Mutations in a nanobody designed against ribosomal protein uS9

A lysine projects from a helix of small ribosomal subunit protein uS9, offering a binder both a positive charge to pair with and a long hydrocarbon stem to lie against. The site around it is the target for a nanobody, which is varied here one design at a time. All structures and effects on binding come from computation, and none is measured.

Target sequence: MKEVIDTVGRRKTSVARVFMSPGKGKIVVNKLPVEEYFKDEFKRSQALKPLAVAEKQNDFDITINVKGGGLTGQSGAVSLAIARALVEFDESIRAALRPDRLLTRDPRMVERKKYGKKKARKSFQFSKR

Starting nanobody sequence: QVQLVETGGGLVQAGGSLRLSCATSGFTYRYYVEGWYRQAPGKERELVASIFFDGDIKYADSVKGRFTISRDNAKNTISLEMNSLKPDDTAVYYCNIRDILRPGDNNWGQGTQVTVSS

The two are predicted to dock like this:
Amino acid sequence: MKEVIDTVGRRKTSVARVFMSPGKGKIVVNKLPVEEYFKDEFKRSQALKPLAVAEKQNDFDITINVKGGGLTGQSGAVSLAIARALVEFDESIRAALRPDRLLTRDPRMVERKKYGKKKARKSFQFSKR
Amino acid sequence: QVQLVETGGGLVQAGGSLRLSCATSGFTYRYYVEGWYRQAPGKERELVASIFFDGDIKYADSVKGRFTISRDNAKNTISLEMNSLKPDDTAVYYCNIRDILRPGDNNWGQGTQVTVSS
């Protein structure tokens, strides 16, 4: 019964999955401290922006898995995933986050292919391509 | 030490205008957000408007179109121009600055009262 909030954010080809739980502000991205993963302070500031806006910078520990695209797209995907986690935690936060589009980049970028292969793949090699 | 001083509050009739200013000093953050928040009696403090170091601006839905936040980097001041004021805008208004990269002490001014009478 752990209170872990699990959200996804997408930006361009980047996808970030956030696991947020009560804590003291520890943030890990792909098993690295956030300042080691996003070494560029500007990109890190963009990724963490929702926490500053919502005044929740010290309230949670956040584990983030991100993939795809470059670090600029990934920082945006992380930002969106965190913003969604904050709203799931407390719906009243939505108002603070809405004007900056921290909540609007999402599944509209979902490709058909996420279930378009009726296939789950079998054990043999997927066709050459 | 970060210091924030709000000025410009007062009493105004509905439909009127006020301009709040906040002088900031003593901060060294490169990646920051500054904002105006307000708190009416018995309510929680809410974001009114924010401005980021790179100029990105956000407004609460309740004030969008009526309020304008701006920053004068040369004077280290942020301002909130409030037009078409409503009684529901009555609150203590606080300015705030925070470091996006290193959460730490929140830095709040002492607040300035805005009262909108009907």

Residues are numbered sequentially along each chain, without an antibody numbering scheme, which makes the lysine K49 of the target. Every mutation is in the binder. Each design is made from and compared with the parent sequence, meaning the best one up to that point. The starting nanobody cannot be placed on the target with confidence.

The first design changes Y to G at position 59, in CDR2, and the predicted effect is positive. The binder now takes up a defined position, although G59 makes no lasting contact with the target. Removing the ring may relieve crowding or let the neighboring backbone adjust, but the contacts do not establish a cause. This design becomes the parent sequence.

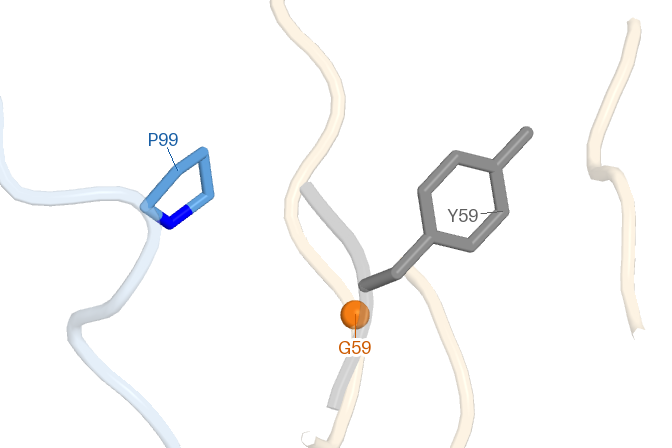
Y to G at position 59 is shown with target P99, with the old side chain in gray, the new residue in orange and the target in blue. Dashes in these pictures mark polar contacts in a single prediction; the description keeps to bonds found in a majority of the models.

Changing F to L at position 52, also in CDR2, lowers predicted affinity. The phenylalanine lies against target K49 and V53, whereas with leucine the complex has no reliable arrangement. Leucine is also hydrophobic, so the result suggests that the broad, flat ring matters for covering the lysine stem and the valine. F52 is retained.

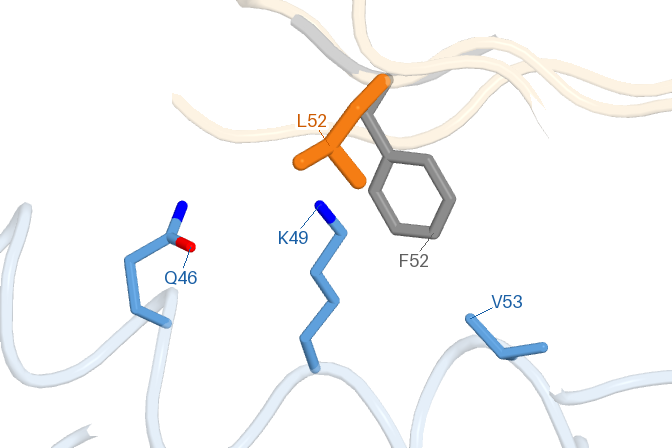
F to L at position 52 is overlaid on the parent pose, with target Q46, K49 and V53.

In CDR3, I to L at position 100 is disfavored by the calculation. The isoleucine rests on target S45 and L48, and its backbone forms a hydrogen bond with target Q57. The leucine design cannot be positioned with confidence. Because the two side chains are isomers, shape is the likely difference: branching next to the backbone may both fit the helix surface and steady the loop. The parent sequence is unchanged.

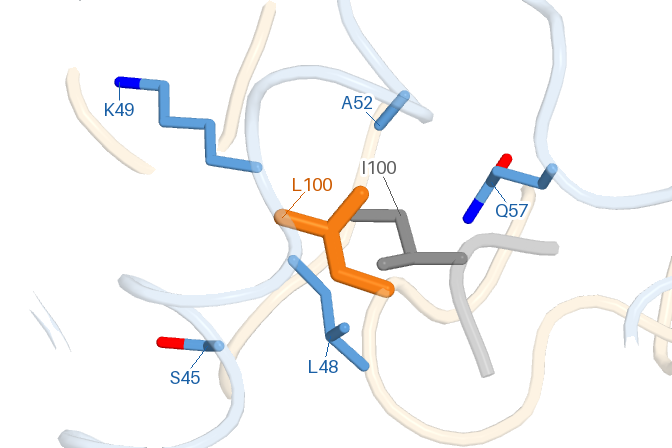
I to L at position 100 is shown with target S45, L48, K49, A52 and Q57.

F to W at position 53, in CDR2, gives a large predicted gain. The phenylalanine contacts target F42 and S45, while the tryptophan lies across S45 and K49 in a shifted pose. Binder F52 now reaches target A52, and binder K58 forms a hydrogen bond to the backbone of target V53. In exchange, hydrogen bonds from binder D54 to target Q46 and from the backbone of binder D99 to target Q57 disappear, as does the contact of binder I100 with target L48. The larger indole plausibly covers the lysine stem better, although the rearrangement as a whole may contribute. W53 is carried forward.

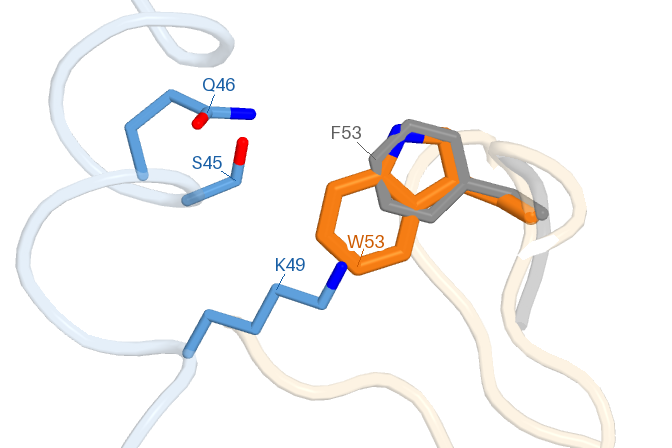
F to W at position 53 is shown with target S45, Q46 and K49, with the previous binder overlaid on the new pose.

With I to P at position 51, predicted affinity is much lower. The isoleucine, in CDR2, has no persistent contact with the target, yet the proline design has no dependable placement. Proline restricts the backbone and lacks an amide hydrogen, so it may distort the strand that presents binder F52 and W53. The mutation is dropped.

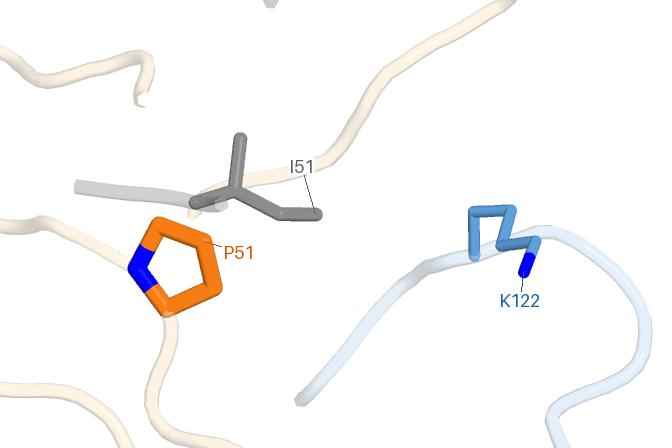
I to P at position 51 is overlaid on the parent pose, with target K122.

D to I at position 56, in CDR2, is predicted to impair binding. The aspartate forms a salt bridge with target K49 and touches target D100. Isoleucine keeps the contact with D100 but cannot pair with a charge. The binder moves and its R98 gains a hydrogen bond to target Q57, which apparently does not make up for the lost salt bridge. D56 stays in the parent sequence.

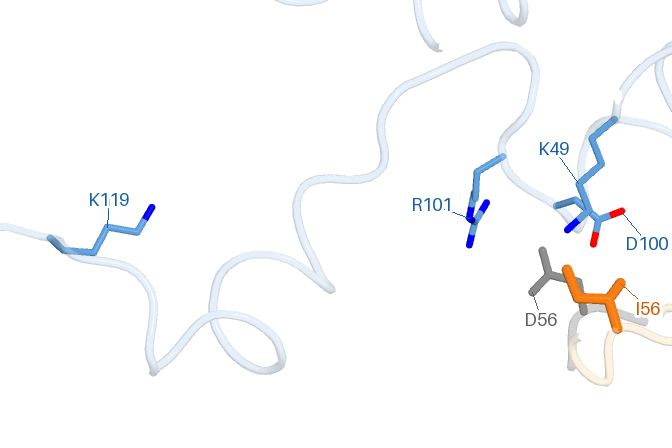
D to I at position 56 is shown with target K49, D100, R101 and K119.

For I to L at position 51, the predicted effect is negative. Neither residue contacts the target steadily. Elsewhere, binder K58 moves its hydrogen bond from the backbone of target V53 to that of A96, and binder R98 gains one to target Q57. Together with the proline result, this suggests that I51 supports CDR2 from behind, where even a conservative mutation can reposition the residues that face the target. The isoleucine is kept.

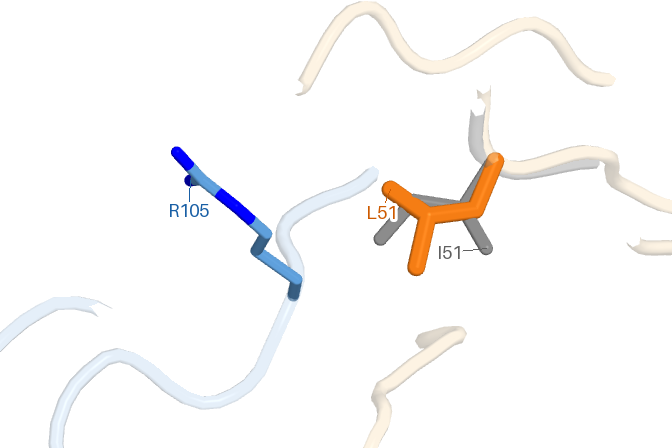
I to L at position 51 is shown with target R105, with the previous binder overlaid on the new pose.

The next design combines D to P at position 54 with R to Y at position 98, and it is strongly disfavored by the calculation. In the parent sequence, D54 in CDR2 forms a salt bridge with target K49, and R98 in CDR3 donates a hydrogen bond to the backbone of target A52. No well-defined complex emerges once both are replaced. The lost charge pair, a constrained CDR2 turn or a poorly fitting tyrosine could each be responsible, and the design does not separate them. Neither mutation is adopted.

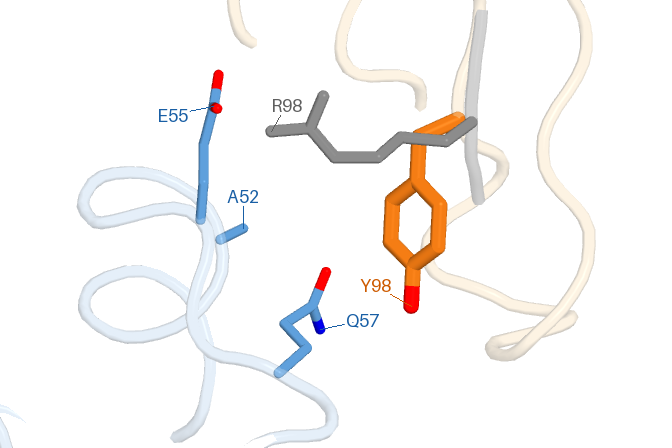
R to Y at position 98 is overlaid on the parent pose, with target A52, E55 and Q57.

P to Y at position 103, in CDR3, produces a large predicted loss. The proline sits against target Q57, whereas the tyrosine reaches target G25 and I27 as the binder shifts. Binder R98 and the backbone of binder D99 both gain hydrogen bonds to Q57, so the contacts alone do not explain the size of the loss. One possibility is that proline holds the loop in a useful shape. P103 remains.

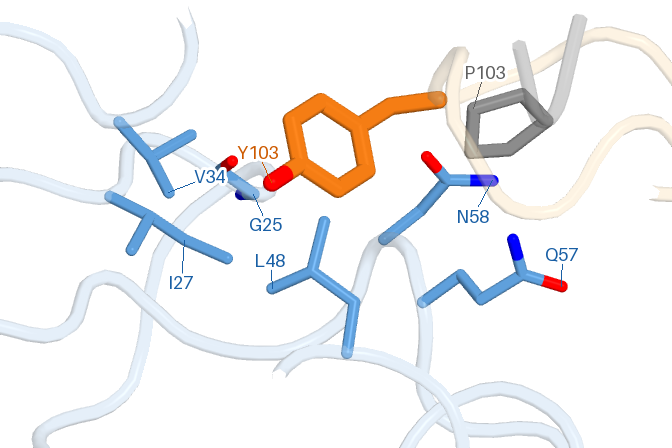
P to Y at position 103 is shown with target G25, I27, V34, L48, Q57 and N58.

Together, R to V at position 30 and R to K at position 102 are predicted to improve binding. Position 30, in CDR1, has no stable target contact before or after. R102, in CDR3, forms a salt bridge with target E41, while the lysine makes no lasting contact. The pose changes, bringing binder framework residue L47 against target E55 and giving binder R98 a hydrogen bond to target Q57. That glutamine loses its contacts with binder P103 and the backbone of binder I100. The benefit may come from this new seating, but it cannot be assigned to either mutation alone. Both enter the parent sequence.

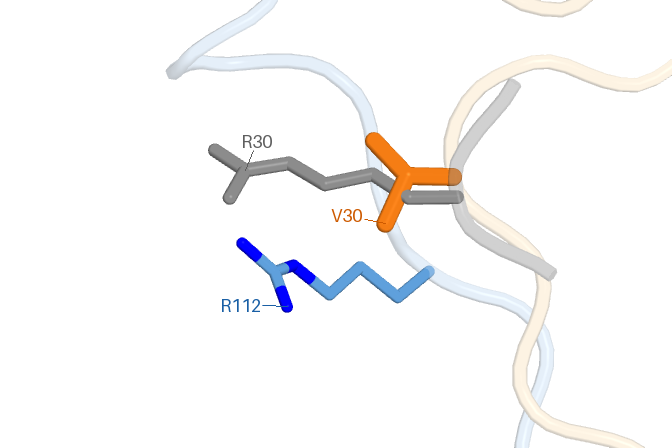
R to V at position 30 is shown with target R112, with the previous binder overlaid on the new pose.

Y to E at position 32, in CDR1, has a strongly negative predicted effect. Neither side chain engages the target consistently, but the binder shifts and its L47 loses contact with target E55. The tyrosine may help organize the binding loops in a way that a flexible, charged glutamate cannot. The parent sequence keeps Y32.

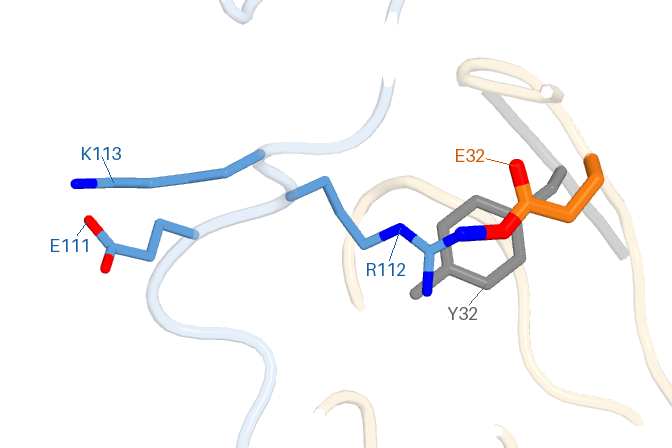
Y to E at position 32 is shown with target E111, R112 and K113.

Predicted affinity is much lower when Y to F at position 31 is paired with I to L at position 100. In the parent sequence, Y31 in CDR1 nestles among target E41, F42, S45 and P107, and I100 covers target S45, L48 and A52. The double mutant has no reliable position on the target. Leucine at position 100 is already disfavored on its own in an earlier parent sequence, so the cost of removing the tyrosine hydroxyl remains uncertain. Both mutations are discarded.

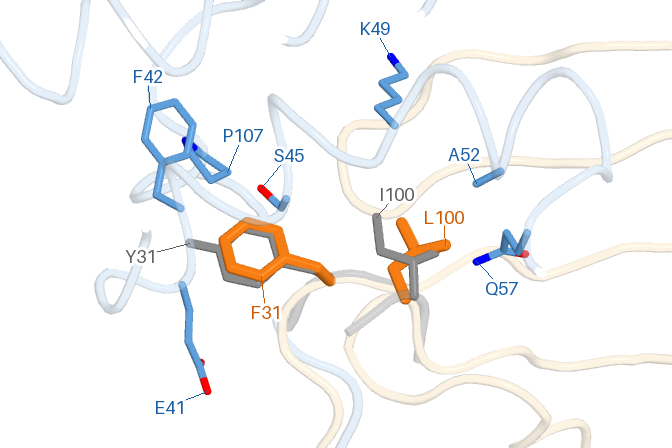
Y to F at position 31 and I to L at position 100 are overlaid on the parent pose, with target E41, F42, S45, K49, A52, Q57 and P107.

The calculation strongly disfavors V to Y at position 33, in CDR1. The valine only grazes target A52, and with tyrosine the placement of the binder becomes uncertain. A light contact need not mean that there is space to fill, and the much larger ring probably crowds the target helix or the adjacent binder loops. V33 is retained.

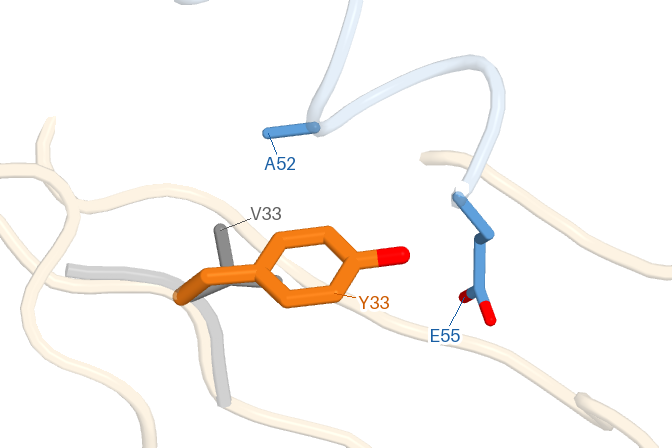
V to Y at position 33 is overlaid on the parent pose, with target A52 and E55.

With G to D at position 26, in CDR1, predicted affinity is higher. Neither residue has a steady contact with the target. The pose nevertheless adjusts, so that binder Y31 gains a hydrogen bond to target D106 and binder R98 gains a salt bridge with target E55. The effect appears to be indirect, perhaps because replacing a flexible glycine changes the preferred shape of CDR1. D26 is carried forward.

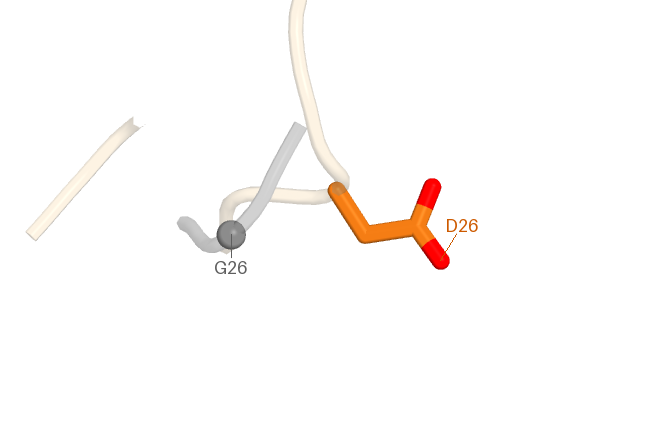
G to D at position 26 is shown with the previous binder overlaid on the new pose and no target residue near enough to draw.

Combining D to Y at position 54 with D to H at position 56 results in a large predicted loss. Both aspartates form salt bridges with target K49 in the parent sequence. D54 also touches and hydrogen-bonds to target T104, while D56 lies against target R101 and pairs with its charge. With the two rings in their place, no confident complex is obtained. Loss of negative charge opposite this basic patch is the likely cause, although added bulk may contribute and the two mutations are not separated. Both aspartates are kept.

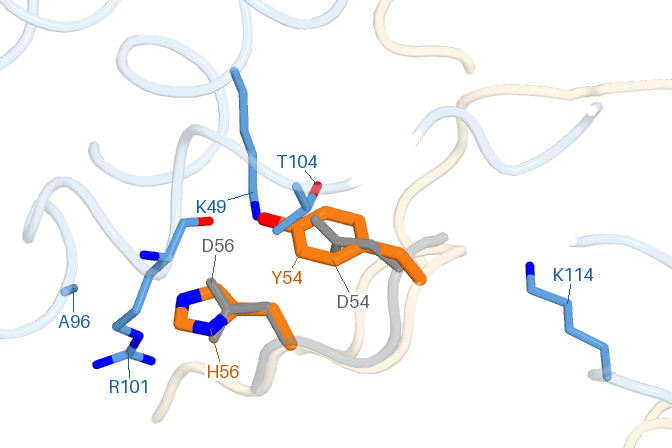
D to Y at position 54 and D to H at position 56 are overlaid on the parent pose, with target K49, A96, R101, T104 and K114.

The best design overall carries G to D at position 26, R to V at position 30, F to W at position 53, Y to G at position 59 and R to K at position 102. Its predicted affinity is much higher than that of the starting nanobody, and its interface is modelled with confidence. Of the mutated residues, only W53 is in steady contact with the target.

Final nanobody sequence: QVQLVETGGGLVQAGGSLRLSCATSDFTYVYYVEGWYRQAPGKERELVASIFWDGDIKGADSVKGRFTISRDNAKNTISLEMNSLKPDDTAVYYCNIRDILKPGDNNWGQGTQVTVSS

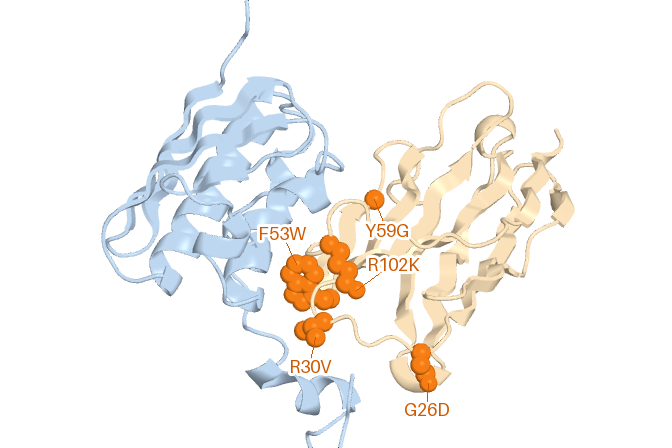
The final complex is shown with the target in pale blue, the binder in pale orange and the side chains that differ from the start as orange spheres.

For this target, the predictions favor a binder that covers the helical surface from E41 to V53 with closely fitting aromatic and aliphatic side chains. Binder F52 and W53 lie against target K49 and its neighbors, with phenylalanine preferred to leucine at position 52 and tryptophan to phenylalanine at position 53. Binder I100 fits against target S45, L48 and A52, and binder L101 against target E41, R44 and S45. Binder Y31 contributes a ring near target F42 and P107, along with hydrogen bonds to target D106 and R108.

Around this core, the predictions favor complementary charges and hydrogen bonds. Aspartates at binder positions 54 and 56 meet the basic patch of target K49 and R101, and binder R98 pairs with target E55 and Q57. Binder framework residues Y37 and L47 also contact E55, binder K58 bonds to the backbone of target V53, and the backbone of binder I57 bonds to target R101, although these four positions, like L101, are not varied here.

The mutations to avoid, by these predictions, are those that remove the CDR2 acids, put leucine at position 52 or 100, place a bulky ring at position 33 or 103, or disturb the apparent supporting residues Y32 and I51. Positions without direct contact can also help, as glycine at 59 and aspartate at 26 are both favored, probably through how they let the binding loops settle on the helix.